User: The target is ribonuclease VapC46 from Verrucomicrobiota: MQVYLDTSAAVPLILQEPHSKAAVSAWKHVTQAWAWQWMRVEAEAALIRRKAGPEAWRHWRALSSRIEWLSFDESLFDQVCTFNRSLGLRAADAGHLFVCDRALRAVPSLTLLTFDSEMRDAAQRIGVPIFAG

The starting nanobody is: QVQLQESGGGLVQAGDSLRLSCAASGRTSSIKGMGWFRQAPGKEREFVAASFGGSFGRDSVKGRFTISRNNAKNTVYLQMNSLKPEDTAVYYCVAYDNDYGSSGSYPEGKTYWGQGTQVTVSS

Modelled complex:
Amino acid sequence: MQVYLDTSAAVPLILQEPHSKAAVSAWKHVTQAWAWQWMRVEAEAALIRRKAGPEAWRHWRALSSRIEWLSFDESLFDQVCTFNRSLGLRAADAGHLFVCDRALRAVPSLTLLTFDSEMRDAAQRIGVPIFAG
Amino acid sequence: QVQLQESGGGLVQAGDSLRLSCAASGRTSSIKGMGWFRQAPGKEREFVAASFGGSFGRDSVKGRFTISRNNAKNTVYLQMNSLKPEDTAVYYCVAYDNDYGSSGSYPEGKTYWGQGTQVTVSS
Repeated sequence: MQVYLDTSAAVPLILQEPHSKAAVSAWKHVTQAWAWQWMRVEAEAALIRRKAGPEAWRHWRALSSRIEWLSFDESLFDQVCTFNRSLGLRAADAGHLFVCDRALRAVPSLTLLTFDSEMRDAAQRIGVPIFAG
Repeated sequence: QVQLQESGGGLVQAGDSLRLSCAASGRTSSIKGMGWFRQAPGKEREFVAASFGGSFGRDSVKGRFTISRNNAKNTVYLQMNSLKPEDTAVYYCVAYDNDYGSSGSYPEGKTYWGQGTQVTVSS
């Protein structure tokens, strides 16, 4: 299955988190993961702030090598702002869901893999498919 | 309804550049974005990049490939630099007639496909 991988699902794959068992189970079904480049910043910040050891950094390098990374240029920031006006997400979450929305045009089978309830609620409101296992 | 015509493909050497063009004709007023996919022999079609008024695309080709669009001519371009043998593929133009970023509703739209242009990169 093809997924958009948000940070709330990526971090449990590299650090022990309450969602780690669920994240590992979901990951077994993933054939291709997509993510906005900003997730690199978020995941590495989590590793640094948690003072993670070499094992967690190895897991991150392995995970990140299997992600198809997406970016958009700054001329699209106004579109992200308009996109978020009705959703009310925090800036990073708005960017992630915006990238997921645009990626759906290229990968119609894409589903959002998230453990963040605000992200899930916003995705449902705009009809972005959510990974269900 | 919408017809797409690709041009600019061909045979080149590794390290060369090519510029692909795709012109849209017909009922073009509904087009919200244009982009490129590619398909290598024996592989699935894969996304390269799209323009929705600004660029959106895969990081794996970023820095070598640049997408641009002339809205007045309904034409999208893919500038491909530092070409490698693994870039060998049929390149397909795509046009999207939907906008998922408006009003909080997830609209259904139509995707139009070109016939493709061959790019072959020899070592």

Model: Every structure and ranking here is a computed prediction, not a laboratory measurement.

User: The first trial is p.Phe52Tyr/p.Tyr96Arg in the binder. Phe52, in CDR2, rests against target Arg102 and Arg105, and Tyr96, in CDR3, also meets Arg105. What happens?

Model: It ranks far lower than the start, which remains the template. No reliable pose emerges. An arginine beside target Arg105 might be repelled, but either mutation could be responsible.

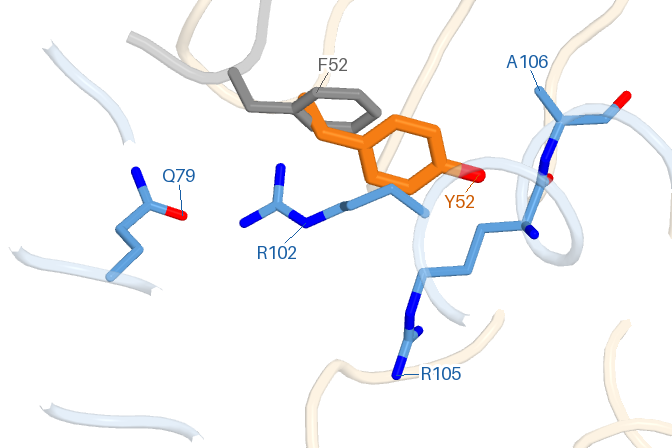
Binder p.Phe52Tyr, old side chain gray and new orange, with target Gln79, Arg102 and Arg105 in blue. In every panel, a dashed line is a polar contact in that particular model; the description keeps to bonds found in a majority of the models.

User: What about p.Gly53Thr/p.Phe56Gly in CDR2? Gly53 grazes target Ser75 and Leu76, while Phe56 nestles against target Leu70, Val99, Arg102 and Ala103.

Model: This ranks much lower, and its placement is uncertain. Removing the ring probably leaves a largely hydrophobic patch uncovered, though the threonine may contribute.

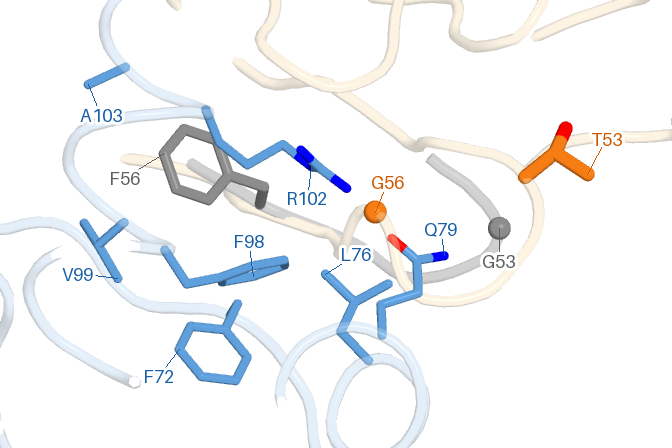
Mutations p.Gly53Thr/p.Phe56Gly, overlaid on the template's pose, near target Leu76, Val99 and Ala103.

User: And p.Phe52Asp/p.Ser55Tyr? Phe52 lies against the two target arginines, and Ser55, in CDR2, shares a backbone hydrogen bond with target Asp73.

Model: The pair ranks lower. Asp52 forms salt bridges with both arginines, but Tyr55 loses the backbone bond and binder Arg58 leaves target Trp34. Charge pairing apparently cannot offset the combined losses.

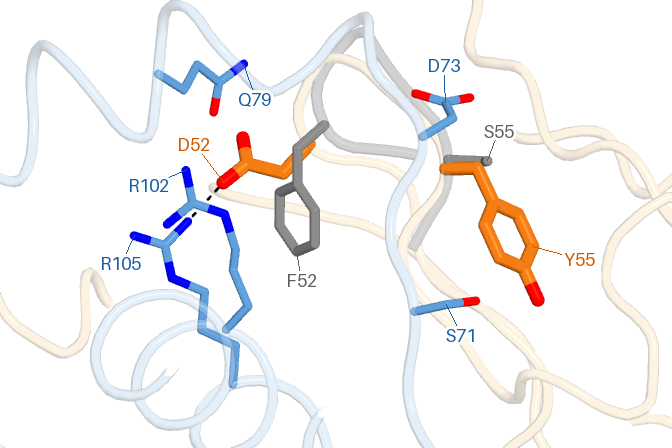
Mutations p.Phe52Asp/p.Ser55Tyr with target Asp73, Arg102 and Arg105.

User: How does p.Asp59Glu fare? Asp59, in CDR2, touches target Gln37 and Trp69, hydrogen bonding to the former and pairing backbones with the latter.

Model: It ranks higher and becomes the template. Glu59 keeps those contacts and adds packing and a hydrogen bond with target Ser71. The extra methylene probably supplies the reach.

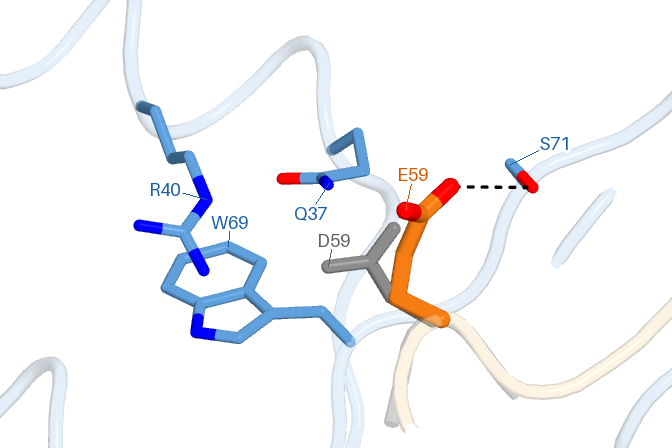
Mutation p.Asp59Glu beside target Gln37, Trp69 and Ser71.

User: Next is p.Gly57Trp/p.Tyr106Lys. Gly57, in CDR2, pairs backbones with target Ser71. Tyr106, in CDR3, hydrogen bonds to target Asp101 and covers target Leu104, Gly127 and Val128.

Model: That ranks lower. Trp57 keeps the backbone bond and lies along target Ser71, Phe72 and Asp73, but Lys106 merely brushes target Pro129. Losing the tyrosine's contacts plausibly outweighs the added packing, although the effects cannot be separated.

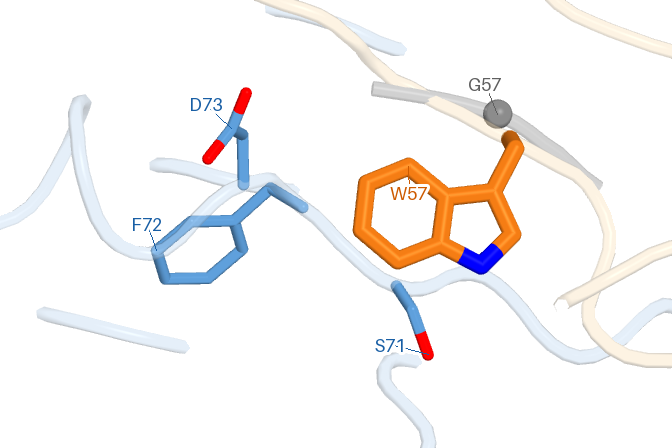
Mutation p.Gly57Trp with target Ser71, Phe72 and Asp73.

User: What of p.Phe52Asn/p.Ser55Tyr, replacing the ring against the target arginines and the serine bonded to target Asp73?

Model: It ranks far lower. Both positions keep their backbone bonds, but Asn52 no longer packs against the arginines, and binder Asn98 loses a hydrogen bond to target Arg105. The missing ring is the likelier cause.

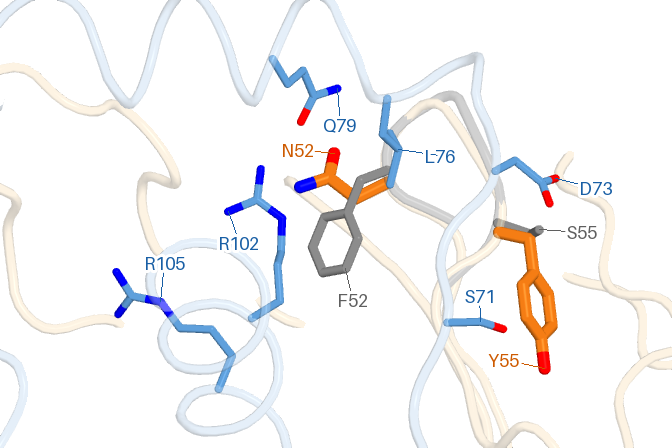
Mutations p.Phe52Asn/p.Ser55Tyr near target Asp73, Gln79, Arg102 and Arg105.

User: And p.Glu59Tyr/p.Tyr100Gln? Glu59 hydrogen bonds to target Gln37 and Ser71, while Tyr100, in CDR3, currently leans on target Phe83.

Model: This ranks higher, so both mutations enter the template. Tyr59 gives up those bonds but retains packing with target Gln37 and Trp69, plus the backbone pairing. Gln100 only skims the target. The contacts do not explain the gain.

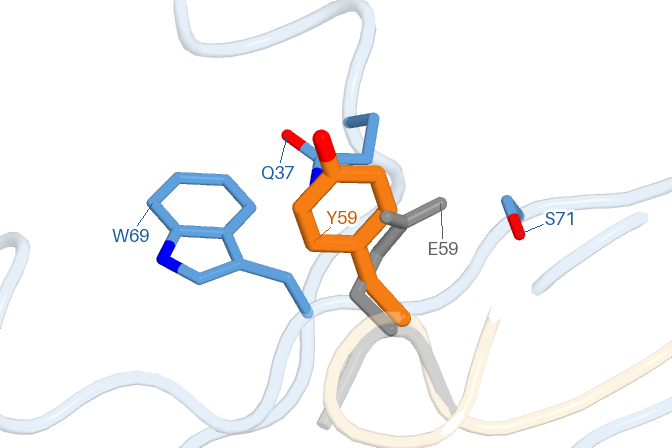
Mutation p.Glu59Tyr beside target Gln37, Trp69 and Ser71.

User: How about p.Arg58Val/p.Gly101Met? Arg58, in CDR2, touches target Trp34 and forms a salt bridge with target Glu68. Gly101, in CDR3, just reaches target Ile126.

Model: The variant ranks much lower, without a dependable pose. Valine cannot make the salt bridge, and methionine may crowd or reshape its loop, so either could matter.

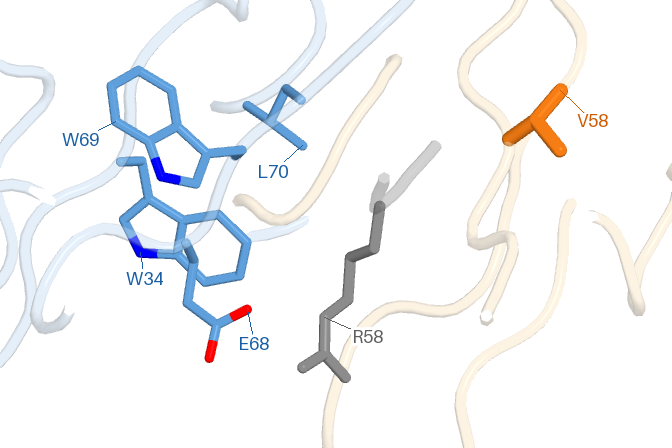
Mutation p.Arg58Val, overlaid on the template's pose, with target Trp34 and Glu68.

User: What does p.Phe52Leu/p.Pro107Ile do? Phe52 and CDR3's Pro107 both press against target Arg105.

Model: It ranks far lower. Leu52 contacts target Arg102 but not Arg105, Ile107 makes no consistent contact, and binder Tyr106 loses its hydrogen bond to target Asp101. A flat ring may suit the arginines better, and proline may help hold CDR3 in shape.

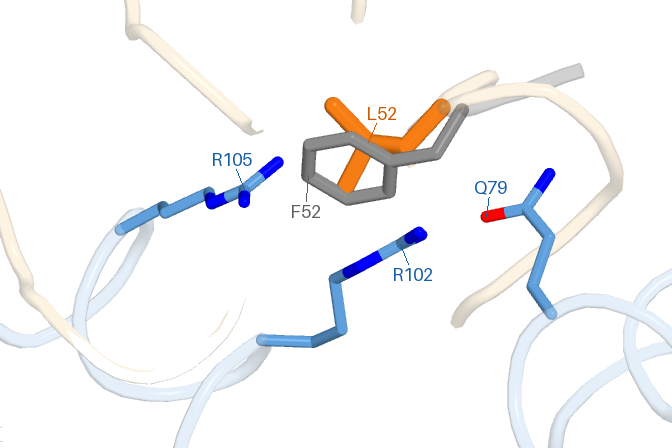
Mutation p.Phe52Leu with target Gln79, Arg102 and Arg105.

User: Next is p.Ser55Tyr/p.Glu108Gly. Ser55 has its backbone bond to target Asp73, and Glu108, in CDR3, has no lasting target contact.

Model: Ranking higher, this becomes the template. Tyr55 keeps the bond and adds packing against target Asp73, which also gains a salt bridge from binder framework Lys62. Gly108 makes no regular contact. The additions may explain the gain, but neither mutation is tested alone, and Tyr55 also appears in lower-ranking variants lacking Phe52.

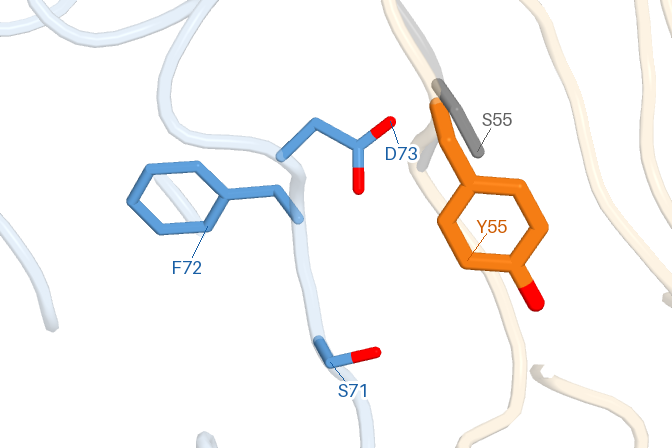
Mutation p.Ser55Tyr near target Ser71, Phe72 and Asp73.

User: And p.Tyr96His/p.Pro107Asn? Both original residues sit against target Arg105.

Model: Together they rank lower. His96 still meets that arginine, but Asn107 does not, and binder Phe56 loses contact with target Leu70. This again suggests a role for the proline, without isolating it.

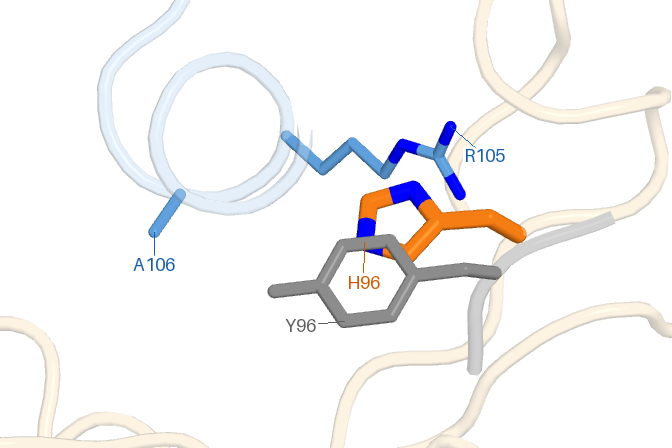
Mutation p.Tyr96His beside target Arg105 and Ala106.

User: What about p.Tyr59Arg? Tyr59 rests on target Gln37 and Trp69.

Model: It ranks lower. Arg59 preserves those contacts and hydrogen bonds to target Gln37, but approaches target Arg40, so repulsion between positive charges is a likely cost. Binder Pro107 also loses its contact with target Arg105.

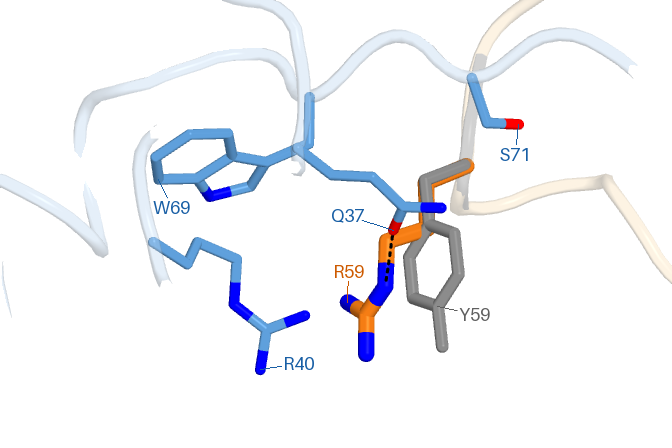
Mutation p.Tyr59Arg with target Gln37, Arg40 and Trp69.

User: How does p.Gly57Leu fare, at the glycine pairing backbones with target Ser71?

Model: This mutation alone ranks far lower and leaves the pose unresolved. Glycine may favor the backbone shape needed here. Bulk is an incomplete explanation, since the larger tryptophan preserves the pairing.

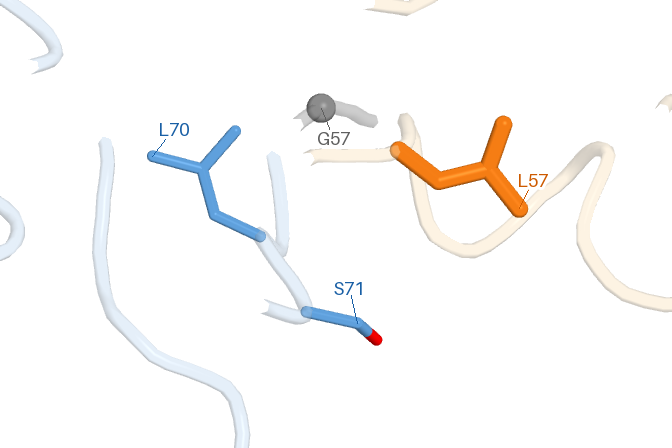
Mutation p.Gly57Leu near target Leu70 and Ser71.

User: And p.Phe56Trp/p.Tyr59Phe? Phe56 occupies the patch around target Val99, and Tyr59 lies against target Gln37 and Trp69.

Model: The result ranks much lower. Phe59 keeps the tyrosine's contacts, while Trp56 trades target Val99 for Phe72. Binder Tyr106 and Pro107 both lose packing. The larger ring may shift the binder, though the lost hydroxyl at 59 could also count.

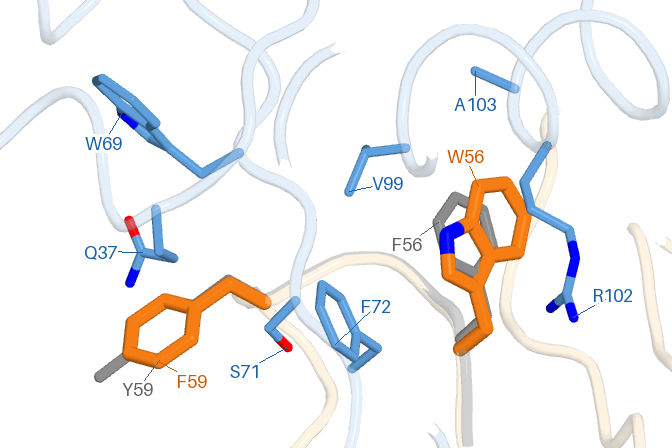
Mutations p.Phe56Trp/p.Tyr59Phe with target Gln37, Trp69, Phe72 and Val99.

User: What about p.Phe56Tyr/p.Tyr96Leu? Phe56 covers that same patch, including target Leu70, and Tyr96 touches target Arg105.

Model: It ranks far lower. Tyr56 exchanges target Leu70 for Phe72 and hydrogen bonds to the backbone of target Val99 and Ala103. Leu96 still touches target Arg105. Burying a hydroxyl may cost more than those bonds return, or position 96 may need its ring.

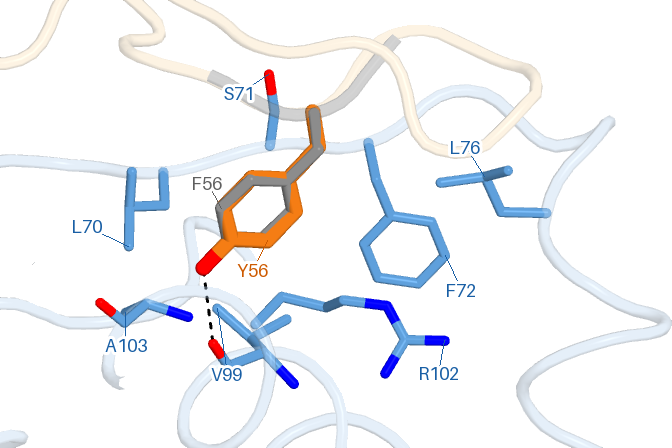
Mutation p.Phe56Tyr among target Leu70, Phe72, Val99 and Ala103.

User: Which design is best overall?

Model: The template carrying p.Ser55Tyr/p.Asp59Tyr/p.Tyr100Gln/p.Glu108Gly ranks far higher than the start, and its interface is confidently predicted.

Its sequence is: QVQLQESGGGLVQAGDSLRLSCAASGRTSSIKGMGWFRQAPGKEREFVAASFGGYFGRYSVKGRFTISRNNAKNTVYLQMNSLKPEDTAVYYCVAYDNDQGSSGSYPGGKTYWGQGTQVTVSS

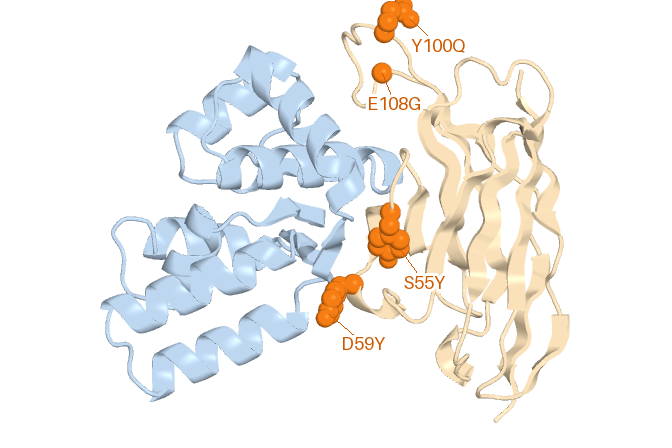
The final complex, with the target pale blue, the binder pale orange and side chains that differ from the start as orange spheres.

User: What does this target want from a binder?

Model: The predictions favor a CDR2 that pairs backbones with the target, joining binder positions 55, 57 and 59 to target Asp73, Ser71 and Trp69. Glycine is preferred at 57. At 59, glutamate outranks aspartate and tyrosine outranks arginine. Tyr55 adds packing, while binder Arg58 and Lys62 complement target Glu68 and Asp73.

Against the target's helical surface, they favor rings: Phe56 on the hydrophobic patch, Phe52 against target Arg102 and Arg105, Tyr96 and Pro107 also against that Arg105, and Tyr106 over target Asp101 and Leu104. Evidence for these comes from paired mutations, so individual contributions remain uncertain.

The predictions discourage replacing Phe52 or Phe56, even with other aromatics, adding a large side chain at 57, or placing positive charge near target Arg40. Extra hydrogen bonds or salt bridges should not be expected to improve binding when existing packing is sacrificed.